The surface we are looking at was a stretch of beta sheet on a PqqD family protein of the HPr-rel-A system, from Nitrosomonadales. It offered aromatic and other hydrophobic side chains, with acidic and polar groups alongside, and it was covered by an 87-residue minibinder.

Here is the target: MEWRLTPSQAVSYCSWDDDEWVFYNNLSGDTHLLGSAAAQVLLELRQSSLNALHLTEALAQRLQAENVTDKEFSFQIDHLLNELNTLGLIEFS

And here is the starting binder: QNLTAEAEVDGDTVTATVFDENDNEVVEVTATKESDEPISIYNDSVRDSDGNLFVFYFTFAEDDVTVRVAMIDGNGELTAIKVTVRR

Modelled complex:
């Protein structure tokens, strides 16, 4: 079972700085204002579907702070995935 | 195409205007803070005469406002527009 972008081929994005991003779904017409961590999750899933473990491993070097344990980081990623799923941007399959 | 934007703050109301390379107005949106929450975000969108969609995000914090503008062209491509905020 893996996470994937719901409209994987129809999403455009830009950012005003590293901390604020907008994602646009060409099929739905929806825009989503997101922070850097959420955006990085979406950019990884845009490249390929990943389970939570592989996604956590892929993002650790970019997002895991030195004072955050691997277990704590895994919970942070799980929280982001649930938030993005609630927004309709990703699905678990 | 070099679009710019300016946002003018007047009390609880912010007016954001997008300008083309010749300083002609392209689109304009006004938002008013209607909440006492420490942070609130309002969004709106408007199309120009060529059908480009401009999306505006207004983030009202205690003593400040942040305005973000992006244009979506007919191909669905996003461009971030630099906003200068004036008080």
């Amino acid at each position: 079972m893996e996470w994937r972008l719901t409209p994987s081929q129809a999403v455009s994005y830009c950012s005003w700085d590293d901390d604020e991003w907008v994602f646009y779904n060409n099929l739905s017409g929806d825009t989503h204002l997101l922070g850097s961590a959420a955006a990085q999750v979406l950019l990884e899933l845009r490249q390929s579907s990943l389970n939570a473990l592989h996604l956590t491993e892929a993002l650790a070097q970019r997002l895991q702070a030195e004072n955050v344990t691997d277990k704590e980081f895994s919970f942070q990623i799980d929280h982001l995935l649930n938030e993005l799923n609630t927004l309709g941007l990703i699905e678990f399959s | 195409q070099n679009l710019t934007a300016e946002a003018e703050v007047d009390g609880d109301t912010v007016t954001a205007t997008v300008f083309d390379e010749n300083d002609n107005e392209v689109v304009e949106v006004t938002a008013t803070k209607e909440s006492d929450e420490p942070i609130s975000i309002y969004n709106d969108s408007v199309r120009d005469s060529d059908g480009n969609l401009f999306v505006f995000y207004f983030t009202f914090a205690e003593d400040d406002v942040t305005v973000r503008v992006a244009m979506i062209d007919g191909n669905g491509e996003l461009t971030a527009i630099k906003v200068t905020v004036r008080r």

Every structure and binding change I describe came from a prediction model's assessment of the interface, not from measurement. Each step made substitutions in the best design so far, the parent sequence.

We began with R68K+A80L. Binder Arg68 lay against target Trp16 and formed salt bridges with Asp17 and Glu20, while binder Ala80 also touched Trp16. The variant showed reduced predicted binding. Lys68 kept arginine's partners and Leu80 added target Cys14, but binder Val69 lost its backbone hydrogen bond to Trp16, perhaps reflecting a shifted strand. Neither substitution was kept.

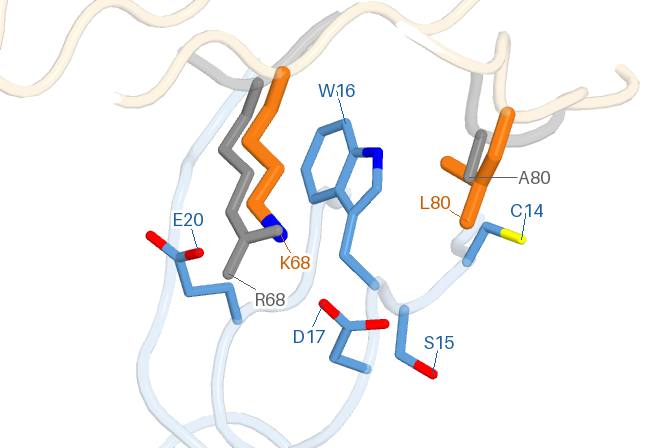
R68K+A80L beside target Cys14, Trp16, Asp17 and Glu20, with old side chains gray, new ones orange and target residues blue. Throughout, dashed lines are the polar contacts of just the one model drawn; a bond that most other predictions lack is treated as absent in the text.

Next came N43K+A70V. Binder Asn43 had no stable contact, and Ala70 only grazed target Cys14, Trp16 and Val22. According to the prediction, the pair made the binder better at holding the target. Val70 now rested against those same residues, and Lys43 hydrogen-bonded to target Thr31, including its backbone. Fuller hydrophobic packing, the polar anchor or both could have helped. This became the parent sequence.

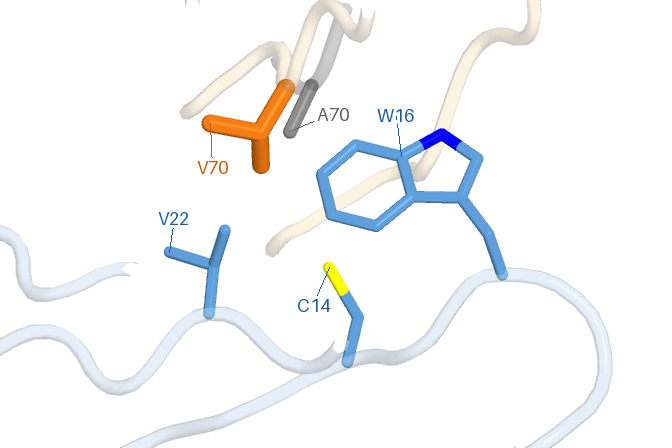
A70V beside target Cys14, Trp16 and Val22.

In V69K+I72R, binder Val69 had brushed target Trp16, and Ile72 had leaned on target Tyr24. Introducing the pair greatly decreased predicted affinity. Arg72 still met Tyr24 and hydrogen-bonded to target Asn26, and binder Lys82 gained a salt bridge to target Glu20, though binder Ala80 lost target Cys14. Partly burying a charge may have cost more than the new bonds repaid.

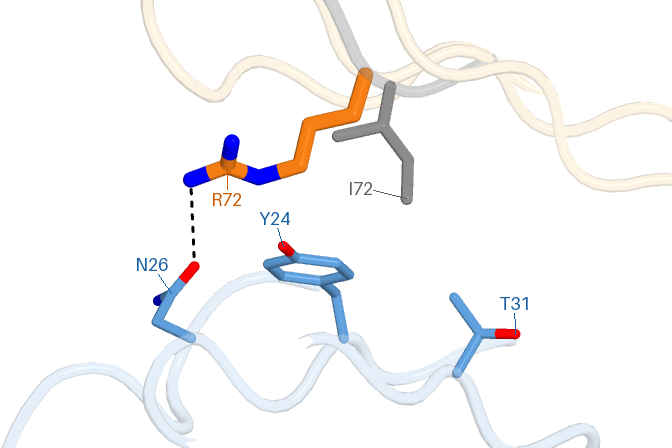
I72R beside target Tyr24, Asn26 and Thr31.

V69L+K82I replaced binder Val69 and Lys82, both skimming target Trp16, the lysine also Asp17. The computed effect was about neutral, so the parent sequence stayed. Leu69 made a backbone hydrogen bond to Trp16 and Ile82 packed against it, gains possibly offset by binder Ala80 slipping off target Cys14.

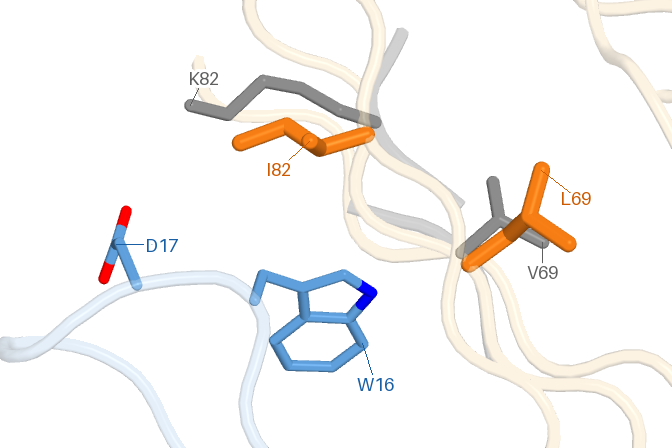
V69L+K82I beside target Trp16 and Asp17.

Then came R68Y+I72L, where binder Arg68 had covered target Trp16 and Glu20, and Ile72 target Tyr24. Binding dropped, per the model. Both replacements kept those partners, and Ala80 again lost target Cys14, so the contacts explained little. The missing charge or leucine's different branching may have mattered.

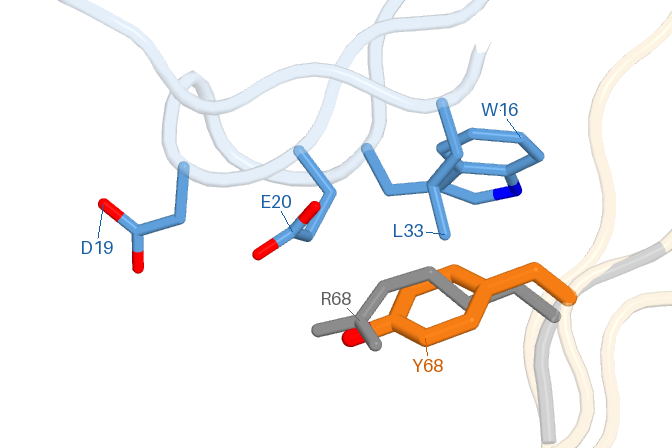
R68Y beside target Trp16, Glu20 and Leu33.

Y57Q+A80L changed binder Tyr57, which lay on target Val22 and Leu33 and hydrogen-bonded to Thr31, and binder Ala80, which sat on target Cys14 and Trp16. The variant showed sharply reduced predicted binding. The model could not place the binder reliably, leaving no new contacts to read. Glutamine plausibly lacked the ring's broad packing surface.

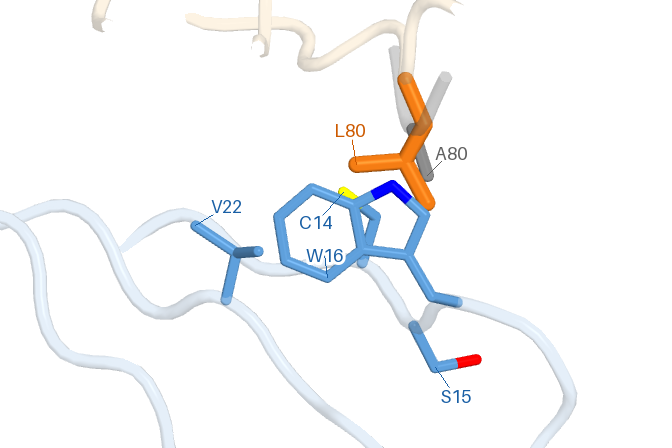
A80L beside target Cys14, Ser15, Trp16 and Val22.

Y57Q+I72N took the same binder tyrosine from target Val22, Thr31 and Leu33, and Ile72 from target Tyr24. According to the prediction, the binder became far worse at holding the target. No dependable arrangement emerged, perhaps because polar amides were poor partners for these largely hydrophobic spots.

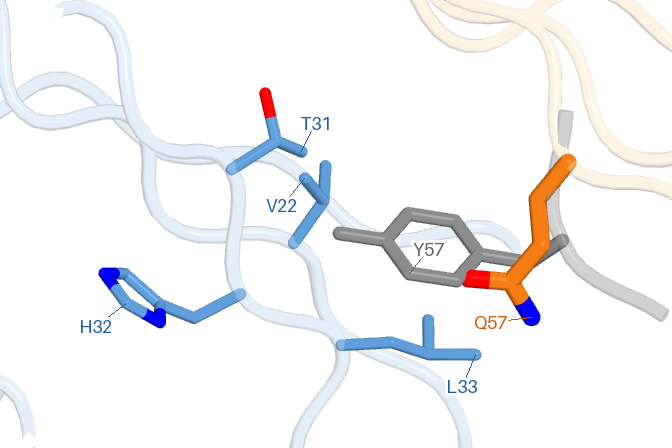
Y57Q beside target Val22, Thr31 and Leu33.

With I72L+K82E, the outgoing binder residues were Ile72, on target Tyr24, and Lys82, lightly touching target Trp16 and Asp17. Introducing the pair decreased predicted affinity. Leu72 retained Tyr24, while Glu82 only grazed Trp16. An acid near target Asp17 and Glu20 could have been repelled, although I72L had now appeared in two losses and may have contributed.

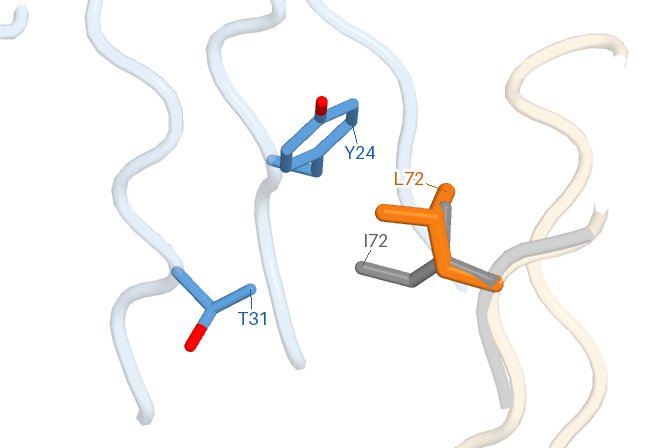
I72L beside target Tyr24 and Thr31.

R68Q+I72M revisited binder Arg68, against target Trp16 and Glu20, and Ile72, against target Tyr24. The computed effect was strongly unfavorable. Met72 still reached Tyr24, and Gln68 kept Trp16 but lost Glu20. Removing a positive charge beside the acids was one plausible cause, and swapping a branched side chain for a flexible one was another.

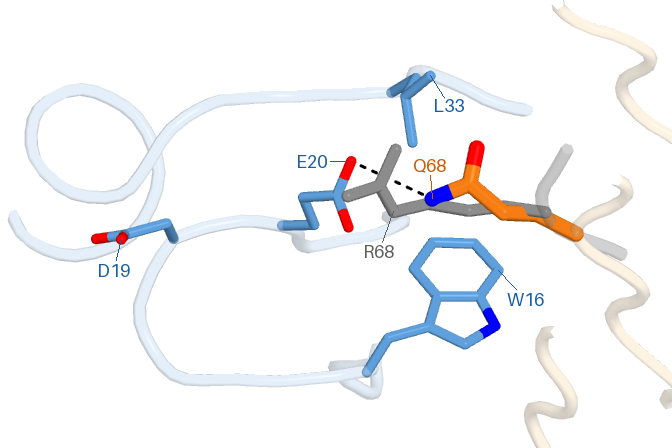
R68Q beside target Trp16, Asp19 and Glu20.

The next step tried Y57D+L78V. Binder Tyr57 had engaged target Val22, Thr31 and Leu33, while Leu78 spanned target Ser12, Tyr13, Cys14 and Tyr24. Binding fell steeply, per the model, and the complex became uncertain. Aspartate probably suited the hydrophobic surface poorly, and valine may have been too short.

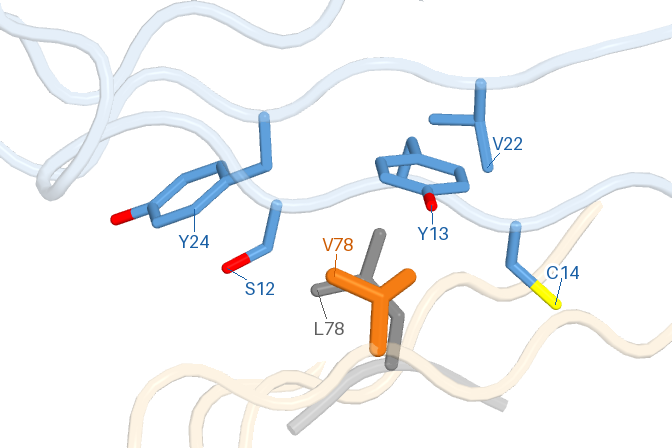
L78V beside target Ser12, Tyr13, Cys14 and Tyr24.

Y57G+R68N removed the binder's ring from target Val22, Thr31 and Leu33, and its arginine from target Trp16 and Glu20. The variant showed much weaker predicted binding, with no trustworthy placement. Every replacement of Tyr57 had now accompanied a collapse, which suggested an anchoring role, although it was never changed alone.

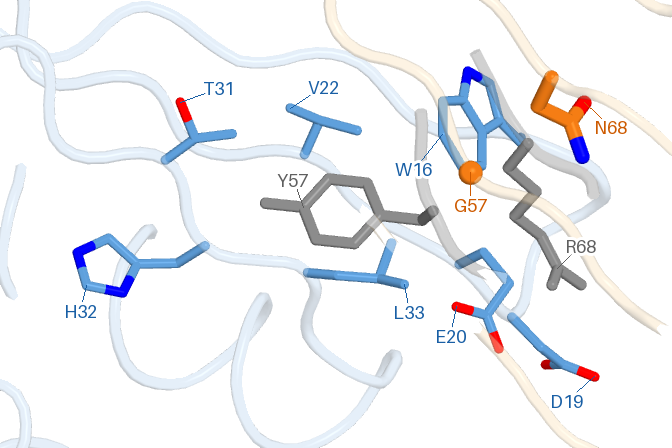
Y57G+R68N beside target Trp16, Glu20, Val22, Thr31 and Leu33.

In T15V+T59I, the binder's Thr15 had no regular partner on the target, and its Thr59 just reached target Leu33. According to the prediction, the binder was hardly better or worse at holding the target. Ile59 settled against Leu33 and Val15 stayed uninvolved, while Ala80 lost target Cys14. The extra packing apparently brought little net benefit, and the parent sequence stood.

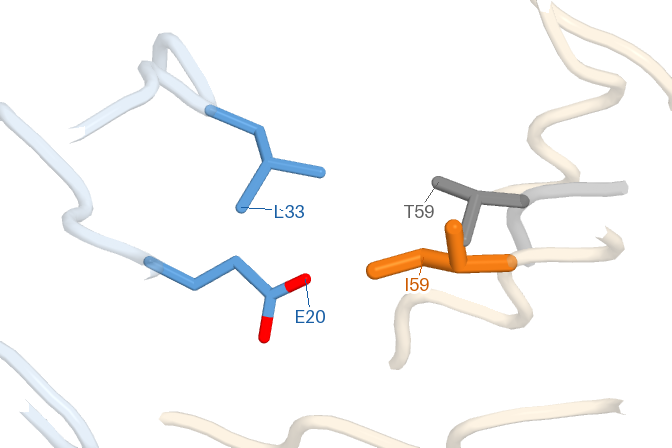
T59I beside target Glu20 and Leu33.

I41S+L78N changed binder Ile41, resting on target Leu33, and Leu78, lying across target Ser12, Tyr13, Cys14 and Tyr24. Introducing the pair greatly decreased predicted affinity, and the binder's position could not be settled. Stripping hydrophobic cover from both patches was a likely reason, with each substitution's share unknown.

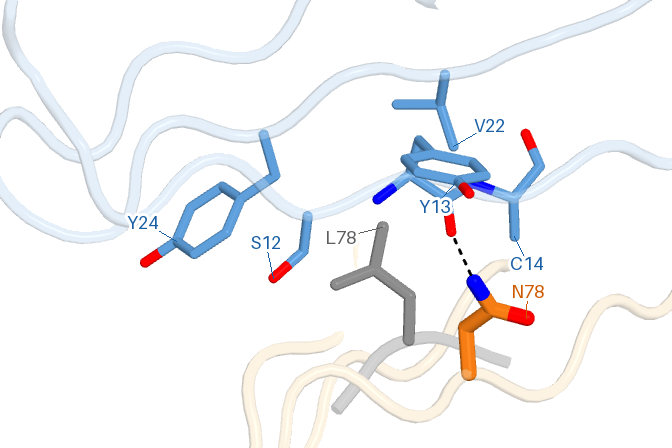
L78N beside target Ser12, Tyr13, Cys14 and Tyr24.

For R68K+G76D, recall binder Arg68 on target Trp16 and Glu20; binder Gly76 made only glancing contact with target Ser12 and Tyr24. The computed effect was roughly neutral. Lys68 formed a salt bridge with Glu20, while Asp76 made a backbone hydrogen bond to Ser12, met Tyr24 and hydrogen-bonded to target Asn26. These richer contacts did not explain the flat result, and neither substitution was kept.

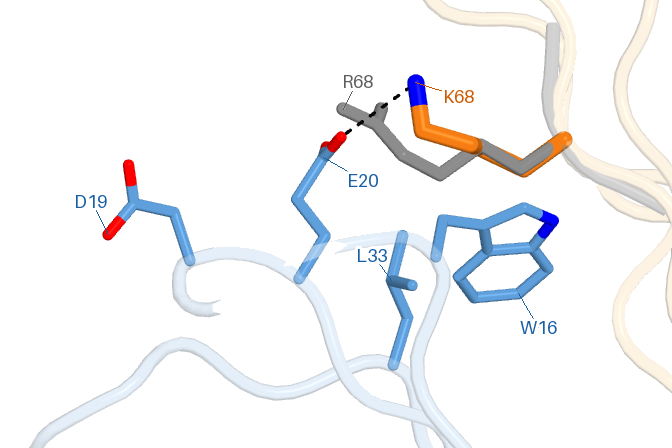
R68K beside target Trp16, Asp19 and Glu20.

Then we had L78D+T79A. Binder Leu78 had covered target Ser12, Tyr13, Cys14 and Tyr24, with Thr79 brushing Cys14. Binding dropped sharply, per the model. Asp78 touched and hydrogen-bonded to Tyr24 but abandoned the rest, and Ala79 made no lasting contact. A short, charged side chain seemingly could not replace leucine's broad hydrophobic fit.

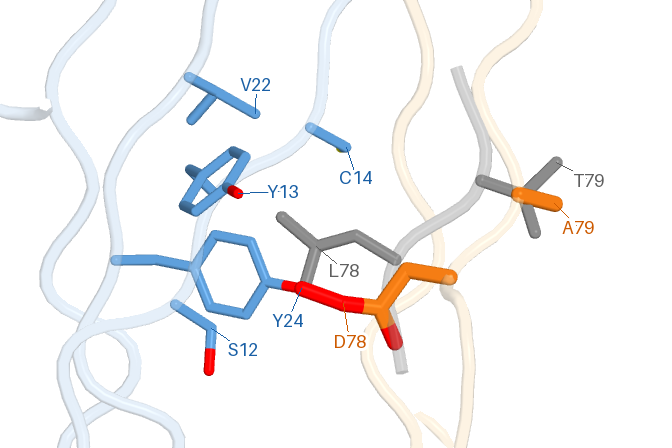
L78D+T79A beside target Ser12, Tyr13, Cys14 and Tyr24.

K43H+I81T altered binder Lys43, hydrogen-bonded to target Thr31, and Ile81, with a backbone hydrogen bond to target Trp16. The variant showed essentially unchanged predicted binding and was not adopted. Thr81 preserved the backbone bond, but His43 let go of Thr31. That hinted that the lysine's bonds were dispensable.

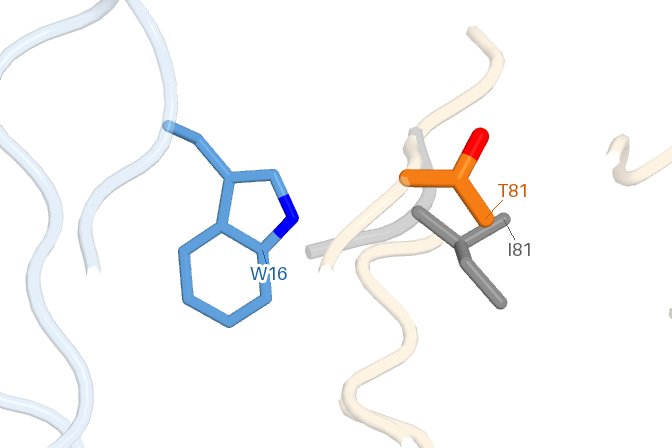
I81T beside target Trp16.

In G76N+A80L, binder Gly76 had skimmed target Ser12 and Tyr24, and Ala80 had sat on target Cys14 and Trp16. According to the prediction, the binder became better at holding the target, giving a new parent sequence. Asn76 made a backbone hydrogen bond to Ser12 and nestled against target Tyr24 and Asn26, while Leu80 extended its coverage to target Ser15 and Val22. Both plausibly filled spare space. A80L had also featured in losses, so its company seemed to matter.

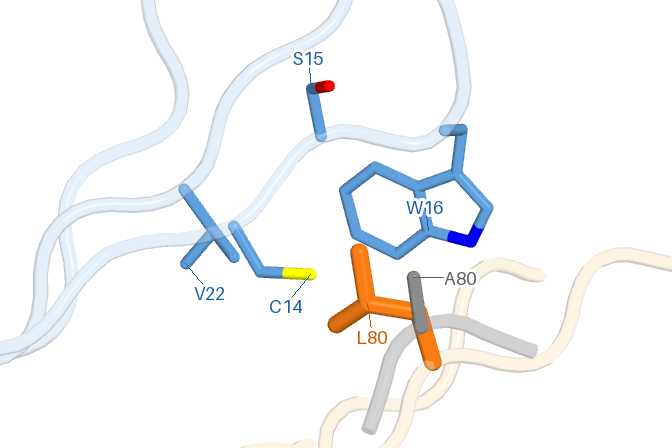
A80L beside target Cys14, Ser15, Trp16 and Val22.

N76G+I81V then replaced binder Asn76, at target Ser12, Tyr24 and Asn26, and Ile81, backbone-bonded to target Trp16. Introducing the pair decreased predicted affinity. Gly76 kept only the Ser12 bond, and Val81 lost its hold. Binder Val70 also left Trp16, and Leu80 left target Ser15 and Val22, suggesting a wider loosening.

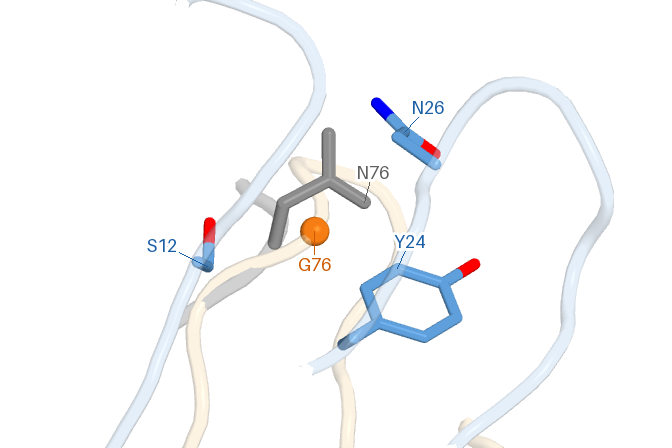
N76G beside target Ser12, Tyr24 and Asn26.

L53M+V55R involved binder Leu53, which had no persistent contact, and Val55, which grazed target Thr31. The computed effect was strongly unfavorable. Neither new residue held the target steadily, and the binder sat differently. Perhaps bulky, charged arginine could not fit the original arrangement.

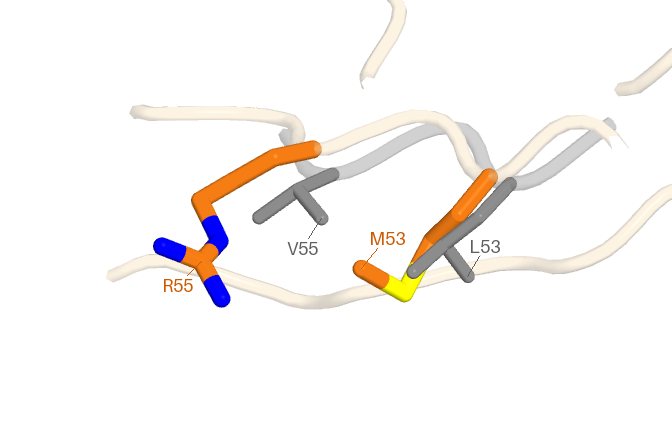
L53M+V55R, with the old binder laid onto the new pose and no target residue close enough to draw.

The best design overall carried N43K+A70V+G76N+A80L. It was predicted to bind far better than the start, with a confidently modelled interface.

Here is its sequence: QNLTAEAEVDGDTVTATVFDENDNEVVEVTATKESDEPISIYKDSVRDSDGNLFVFYFTFAEDDVTVRVVMIDGNNELTLIKVTVRR

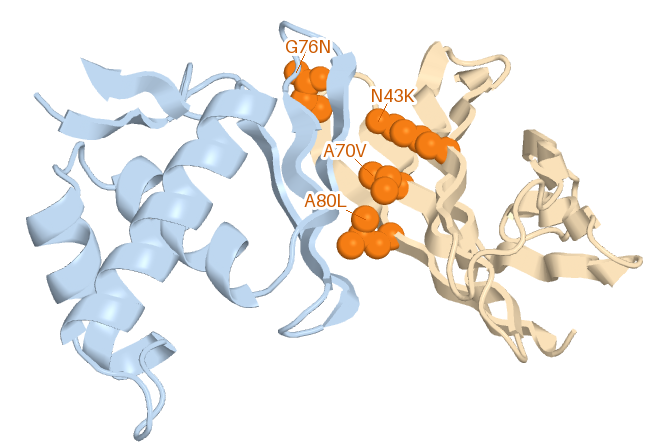
The whole final complex, with the target pale blue, the binder pale orange and side chains differing from the start as orange spheres.

So what did this target want? The predictions favored hydrophobic binder side chains fitted closely to its sheet: Val70 and Leu80 over target Trp16 and Val22, Ile72 on target Tyr24, and Leu78 across target Ser12, Tyr13, Cys14 and Tyr24. They favored a tyrosine at binder position 57, combining packing against target Leu33 with hydrogen bonds to Thr31. Around that core, they favored positive binder residues at 68 and 82 facing target Asp17 and Glu20, Asn76 beside target Asn26, and backbone hydrogen bonds from binder positions 76 and 81 to target Ser12 and Trp16.

They disfavored losing binder Tyr57, replacing Ile72, putting short or polar residues at 78, removing the positive charge at 68, an acid at 82, and arginine at 55. Because substitutions always came in pairs, each of these preferences remained an inference.